Student: The target is an SDR family oxidoreductase with this sequence: MSTSRTPVRCSVRVSMSREKPNPDGHRNRRRVRAMTEGATGRVAVVTGGSRGIGRAIAERLAADGHRVVVIDVDAAVEEVARSAGWRGIVADVSDEAAVDGAFASILEQEGRVDVLVNNAALTGVHRPWESVSVADWDELMAVNLRSVFLCSRAAARDMRERRWGRIVNISSVTFALGMRNLVDYVASKGGVVGFTRAFAREVGQDFITVNAVSPGSIQTEADIANFPDQDAIAAAQAEVQALPRRGMPADIAAAVSFLAGDDASFITGQTLGVDGGWIMA

The starting minibinder is: MEKSIERFREAYRRFIARVRDVLDRAGEMDPEEVERRIGRHVSYFLYIKDLYRMAPGDVIDRVL

Backbone model:
Amino acid sequence: MSTSRTPVRCSVRVSMSREKPNPDGHRNRRRVRAMTEGATGRVAVVTGGSRGIGRAIAERLAADGHRVVVIDVDAAVEEVARSAGWRGIVADVSDEAAVDGAFASILEQEGRVDVLVNNAALTGVHRPWESVSVADWDELMAVNLRSVFLCSRAAARDMRERRWGRIVNISSVTFALGMRNLVDYVASKGGVVGFTRAFAREVGQDFITVNAVSPGSIQTEADIANFPDQDAIAAAQAEVQALPRRGMPADIAAAVSFLAGDDASFITGQTLGVDGGWIMA
Amino acid sequence: MEKSIERFREAYRRFIARVRDVLDRAGEMDPEEVERRIGRHVSYFLYIKDLYRMAPGDVIDRVL
């Protein structure tokens, strides 16, 4: 039935009982201190967190001191999370009821959402534009773009109450490149950038930042499993990147860690390319 | 430049070999699995081809 629902409480003892009127801020000082001292207790939600880039992001945010929740449609997410000491939720992030249920559960169990990383996505399949069906298009848009809206809306409702939040969306270098043979994927990842800009303006008044990371060519477990000739990919990428190596999930996780932290408080609406210098835009 | 052309030729040869391997084993798989594996190899090679199209030196034109 009911488990303990007492969230981690920051121990807030007033360092000053003497009040001087601040223009707007007596209670804000205590909340700001509690939030700052609770930075290691912040809650970070990562979608698509069971493997690849998402798992590396989750690992990095846990190492930064966050309480990590991972969401994935793959049921393996529960074991990945258990083994790591995280909370795992099986949910299809393209489905409104599933998203709302997942975030209600997170708030019940963890008490807050401070960081949201929208990483869940269907990987693009290189194919001619003529072969992209409407059904494939709609499925890709639902997972890669609608999910970002659904999760961000759910997270922002909580973030605004504490007037602090970080939303980091995973776009792709392919949008900036107009990558051939990926018209549907490129469109979806361009939509993520558009959403990032628009939502940053909507929630900035609540001190929620919204940024995107655009990964380049990243060597994941799935990439290795699906494409055994990894040396050929690396050689081809070296022809077009300034840094002559494949990116790794940890490279993306480091950028997300920065954007999710206190040091990024004045950065919002931006897209950061993490692609070894493949494109400079 | 000469190395880039040779690397592209090698990638093409490996692509062809991988497709042939899937077809040689097609009787051991259902048709949907055959299609998925070939599709992944095609997607991979199109990606490689597009990278060399972006690279200096007109590699694709010189291989043809």
């Amino acid at each position: 039935m009911s488990t303990s629902r007492t969230p981690v409480r920051c121990s807030v003892r007033v360092s000053m009982s003497r009040e001087k009127p601040n223009p707007d801020g007596h209670r804000n000082r205590r909340r700001v201190r509690a939030m700052t001292e609770g930075a290691t207790g912040r809650v970070a939600v990562v979608t698509g967190g069971s493997r690849g880039i998402g798992r590396a992001i989750a690992e990095r945010l846990a190492a930064d001191g966050h309480r990590v929740v991972v969401i994935d449609v793959d049921a393996a997410v529960e074991e990945v999370a258990r083994s790591a000491g995280w909370r795992g939720i099986v949910a299809d992030v393209s489905d409104e009821a599933a998203v709302d249920g997942a975030f209600a559960s997170i708030l019940e169990q963890e008490g807050r959402v401070d960081v949201l990383v929208n990483n869940a996505a269907l990987t693009g399949v290189h194919r001619p534009w003529e072969s992209v069906s409407v059904a494939d298009w709609d499925e890709l848009m639902a997972v890669n773009l609608r999910s970002v809206f659904l999760c961000s809306r759910a997270a922002a409702r909580d973030m605004r109450e504490r007037r602090w939040g970080r939303i980091v969306n995973i776009s792709s270098v392919t949008f900036a490149l107009g990558m051939r043979n990926l018209v549907d994927y490129v469109a979806s990842k361009g939509g993520v950038v558009g959403f990032t800009r628009a939502f940053a303006r909507e929630v900035g008044q609540d001190f929620i930042t919204v940024n995107a990371v655009s990964p380049g060519s990243i060597q994941t477990e799935a990439d290795i499993a699906n494409f055994p000739d990894q040396d050929a990919i690396a050689a081809a990428q070296a022809e077009v990147q300034a840094l002559p190596r494949r990116g790794m999930p940890a490279d993306i996780a480091a950028a997300v860690s920065f954007l999710a932290g206190d040091d990024a408080s004045f950065i919002t609406g931006q897209t950061l390319g993490v692609d070894g210098g493949w494109i400079m835009a | 430049m000469e190395k880039s052309i040779e690397r592209f030729r090698e990638a093409y040869r490996r692509f062809i070999a991988r497709v042939r391997d899937v077809l040689d084993r097609a009787g051991e798989m259902d048709p949907e699995e055959v299609e998925r594996r070939i599709g992944r190899h095609v997607s991979y090679f199109l990606y490689i081809k597009d990278l060399y199209r972006m690279a200096p030196g007109d590699v694709i034109d010189r291989v043809l």

Tutor: However plausible they seem, all the structures and binding effects here are computed, not measured.

Student: Would you be able to tell me whether Y44L, in the binder's second helix, damages the interface?

Tutor: The starting design has no reliable placement on the target, so Y44's partners are unknown. But no, binding is predicted to hold. The leucine variant can't be placed either, and the start remains the running best.

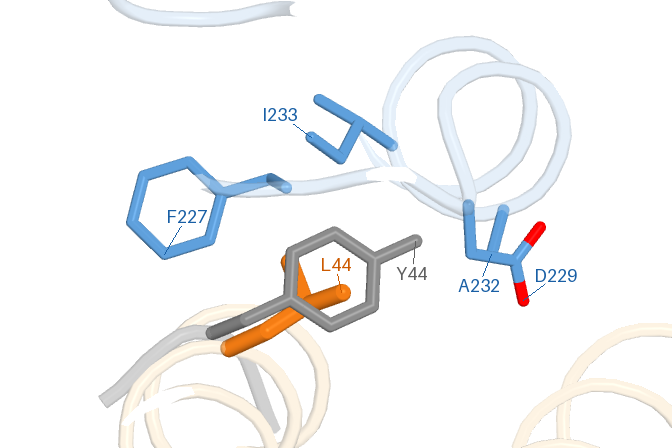
Y44L is shown with target F227, D229, A232 and I233, with the old side chain gray, the new one orange and target residues blue. Each close-up shows one of several predicted models, with close polar atoms joined by dashes; the text counts only contacts that most of the models share.

Student: Could A55W, later in that helix, cost the binder some of its grip?

Tutor: A55 has no known contacts at this stage. Yes, the predicted grip loosens, so alanine stays. Tryptophan is much bulkier, but without a trustworthy binding geometry, the cause is open.

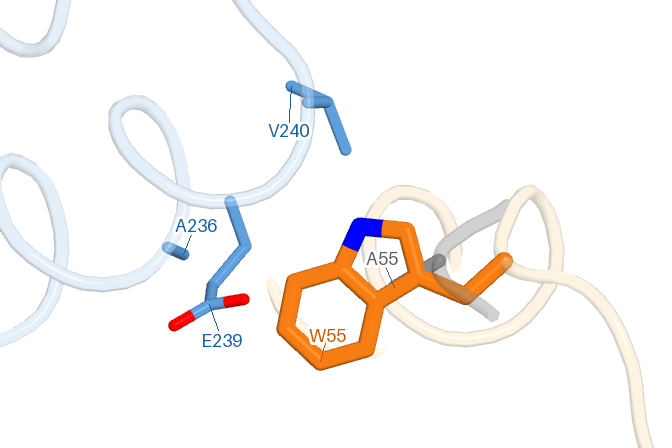
A55W is shown with target A236, E239 and V240.

Student: Does the binder bind better with R53E, which reverses a charge in helix 2?

Tutor: What R53 touches is also uncertain. No, predicted binding is about the same. The variant still has no settled position, and the mutation is dropped.

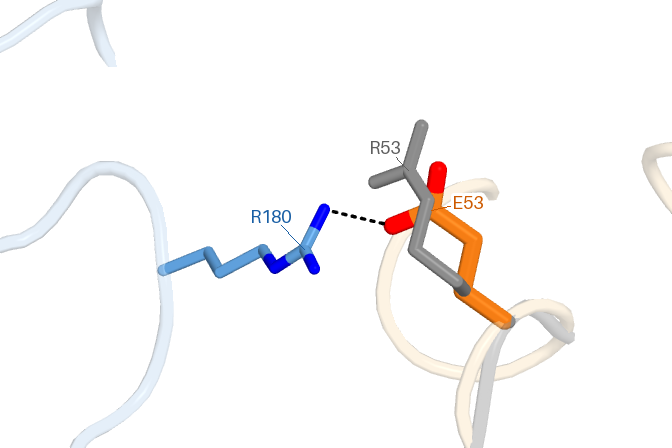
R53E is shown with target R180.

Student: Does L46I damage the interface?

Tutor: L46, in helix 2, has no assignable partners. No, binding is expected to hold. Moving the side chain's branch point leaves the docking just as unclear, so leucine stays.

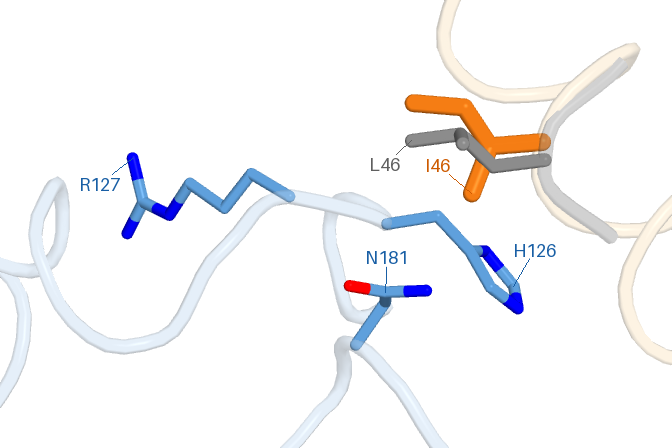
L46I is shown with target H126, R127 and N181.

Student: Could Y47F cost some grip by removing a hydroxyl from helix 2?

Tutor: Y47's contacts can't be read from the starting design. No, the modelled grip stays as before. This variant has no dependable placement either, and the start is still the running best.

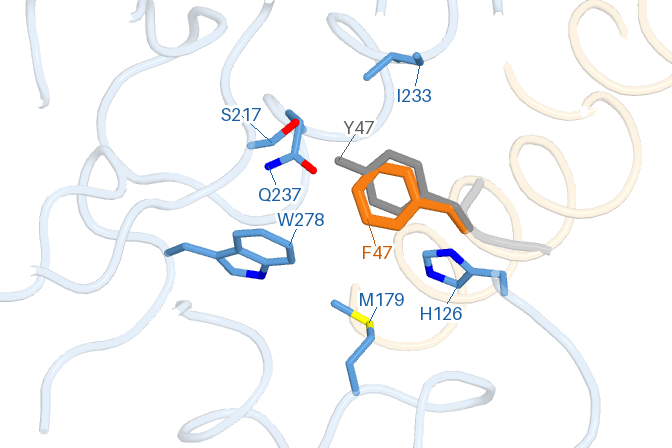
Y47F is shown with target H126, M179, S217, I233, Q237 and W278.

Student: Does the binder bind better with P56H?

Tutor: P56 lies late in helix 2, its partners unknown. Yes, predicted binding is far better, and this becomes the running best. The binder now has a defined position, with H56 hydrogen bonding to target E239. That bond may help, but proline also lacks a backbone amide hydrogen and disrupts helices, so removing it may let this stretch take a shape that suits the target.

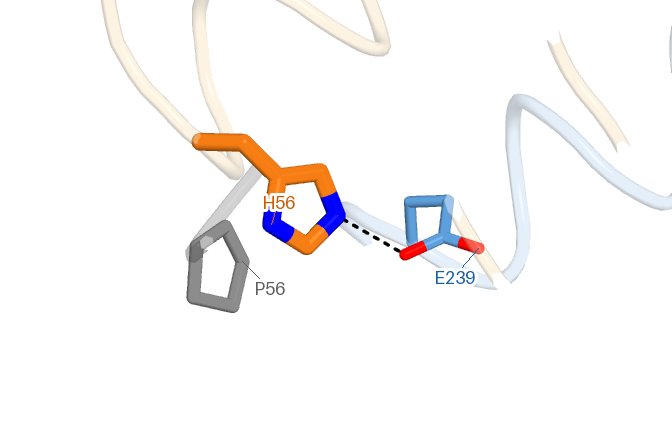
P56H is shown with target E239.

Student: With P56H in place, can you tell me whether Y44T damages the interface?

Tutor: Y44 now hydrogen bonds to target D223 and rests against D223, N226, F227 and I233. No, it is predicted to benefit binding, and Y44T is carried forward. T44 nestles against target F227, P228 and I233. Binder R40 and H41 gain contact with target P228, and binder I48 with target I233. Meanwhile, R40 loses its hydrogen bond to target N226, and binder S43 loses touch with target H126.

The smaller side chain probably lets the helix settle against the target loop around P228. Leucine made no difference earlier, but it is larger and was tried with P56 still present, so the two aren't directly comparable.

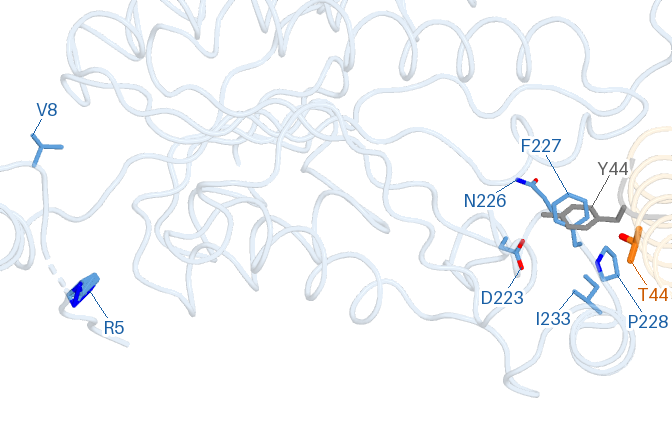
Y44T is shown with target residues including D223, N226, F227, P228 and I233.

Student: Could H56F cost the binder some grip?

Tutor: H56 makes that hydrogen bond to target E239. No, the predicted grip is about unchanged, and histidine stays. F56 leans on E239 instead. Binder Y47 gains contact with target H126, and binder D50 with target R180 and N181, while binder R18 loses its salt bridge to target D229 and binder I48 leaves target A236. Since phenylalanine cannot make histidine's hydrogen bond, the earlier gain probably owes more to removing proline.

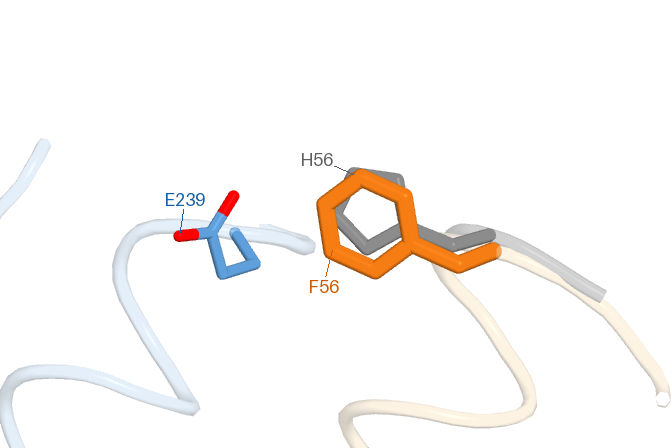
H56F is shown with target E239.

Student: Is binding better with R53V?

Tutor: R53 sits near target R180, positive beside positive. No, computed binding is about the same, and the running best stands. Valine removes that pairing but finds no lasting partner. The repulsion probably costs little, perhaps because flexible arginines can turn toward water. R53E was neutral too, though in a design without a clear placement.

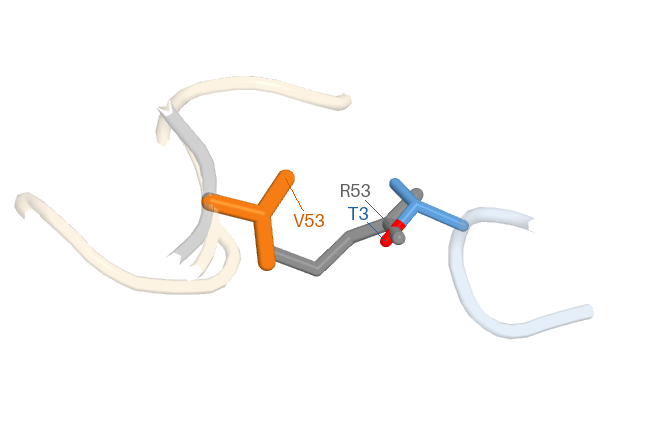
R53V is shown with target T3, with the old binder overlaid on the new pose.

Student: Would I48F damage the interface?

Tutor: I48, in helix 2, fits against target A232, I233 and A236. Yes, predicted binding suffers greatly, so isoleucine stays. F48 touches the same residues, but packing is lost between binder R18 and target D229, binder R40 and target N226, and binder H41 and target P228. The ring is probably too bulky for this close approach to the target helix and props the binder away from the neighbouring loop.

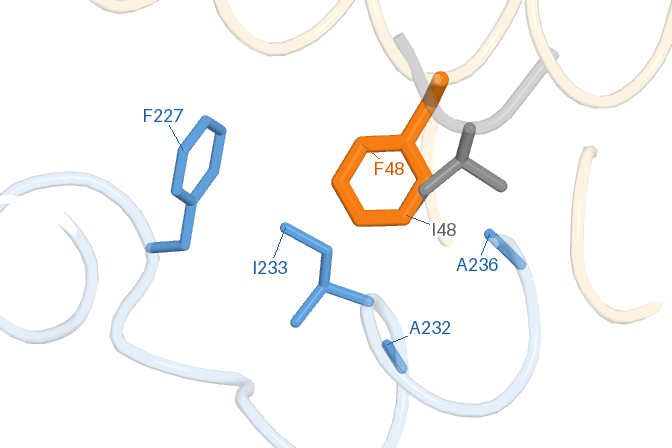
I48F is shown with target F227, A232, I233 and A236.

Student: Could R18T, in helix 1, loosen the grip?

Tutor: R18 lies against target D229 and forms a salt bridge with it. Yes, the predicted grip loosens sharply, and arginine is retained. T18 makes no persistent target contact, and a new contact between binder Y47 and target H126 doesn't compensate. Short, neutral threonine presumably lacks both the reach and the charge to hold that aspartate.

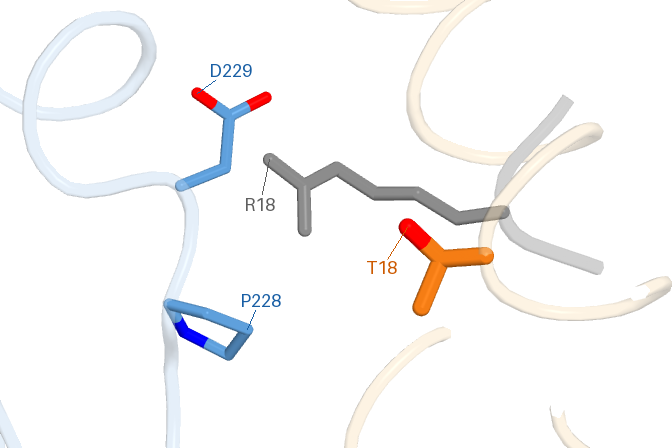
R18T is shown with target P228 and D229.

Student: Does the binder bind better with Y47R?

Tutor: In the running best, Y47 hydrogen bonds to target S217 and Q237 and touches I233. Yes, binding is predicted to be better, and Y47R joins the running best. R47 keeps the S217 bond and I233 contact, gives up the Q237 bond, and adds a salt bridge to target D223 and packing against F227. Arginine likely suits this mixed surface because its long stem can lie along nonpolar groups while its tip reaches the acid. That apparently outweighs the nearby positive charge of target R246.

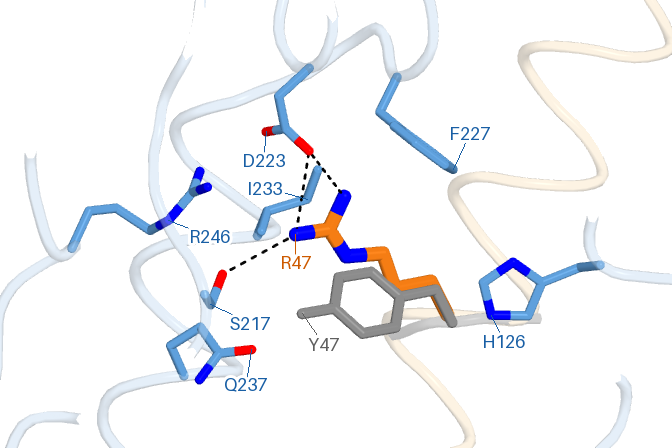
Y47R is shown with target H126, S217, D223, F227, I233, Q237 and R246.

Student: Can you tell me whether S4R harms the interface?

Tutor: S4, early in helix 1, hydrogen bonds to target E239. Yes, binding is expected to suffer, so serine stays. R4 lies against E239 and forms a salt bridge with it, and binder T44 gains a hydrogen bond to the backbone of target P228. These contacts don't explain the loss, a reminder that an added salt bridge need not improve a design.

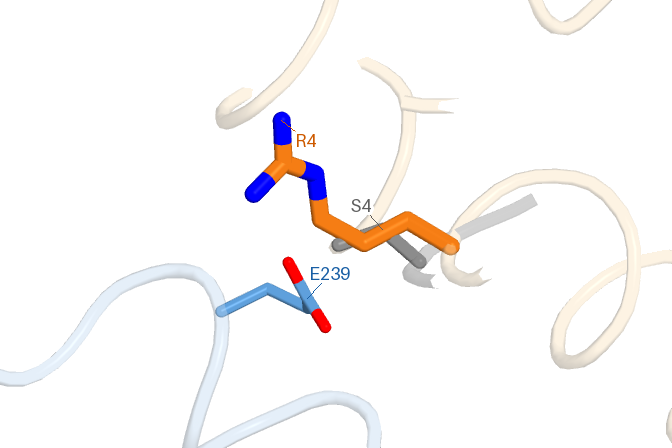
S4R is shown with target E239.

Student: Could Y52Q cost some grip?

Tutor: Y52, in helix 2, presses against target A236 and E239. Yes, the modelled grip becomes far weaker, and the mutation is dropped. Q52 hydrogen bonds to E239 but no longer covers A236, which binder I48 also stops touching. The broad aromatic ring probably supplies packing that a flexible polar side chain can't replace.

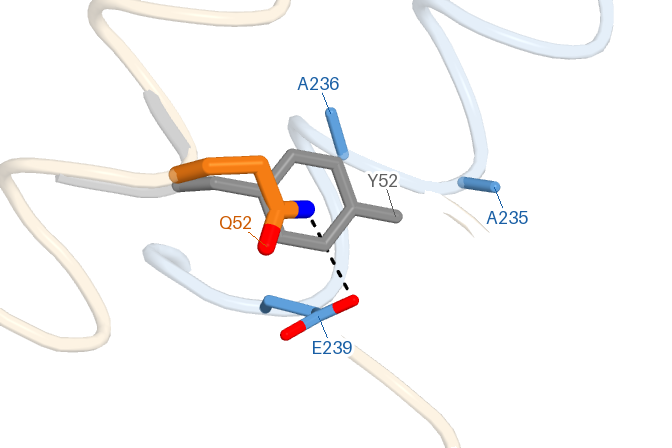
Y52Q is shown with target A235, A236 and E239.

Student: Which design is best overall?

Tutor: The one carrying P56H, Y44T and Y47R. It is predicted to bind far better than the start, with a confidently modelled interface.

Its sequence is: MEKSIERFREAYRRFIARVRDVLDRAGEMDPEEVERRIGRHVSTFLRIKDLYRMAHGDVIDRVL

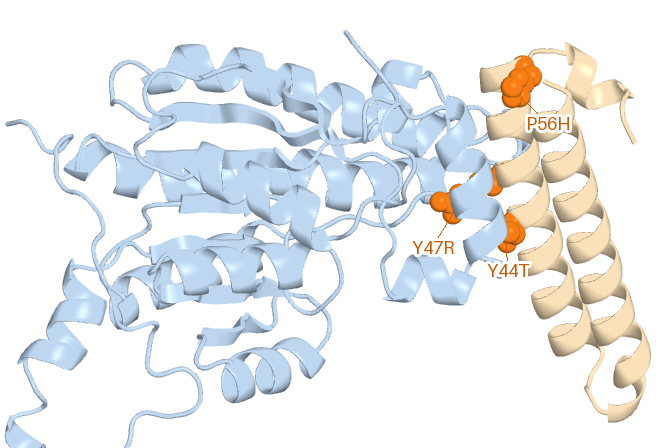
The final complex is shown with the target pale blue, the binder pale orange, and the side chains from Y44T, Y47R and P56H as orange spheres.

Student: What does this target want from a binder?

Tutor: The predictions favor a helix fitted closely against the target's F227 and P228 loop and the helical face bearing I233 and A236. On the binder, that means a small residue like threonine at 44, a compact hydrophobic one like isoleucine at 48, an aromatic ring at 52, and arginine at 47 to reach target D223. Binder L51 and M54 extend the packing to target W278, though no variant tests them.

Around that patch, the predictions favor a long, positive side chain at binder position 18 for target D229, which also pairs with binder R14. Target E239 is met by binder S4, R7 and H56. Small, polar serine is preferred over arginine at 4, while histidine and phenylalanine serve about equally at 56. Position 53 seems tolerant.

For predicted binding, the things to avoid are proline at 56, a bulky ring at 48, and giving up R18 or Y52. Arginine at 4 is also disfavored, as is tryptophan at 55, though that was tried only in the starting design.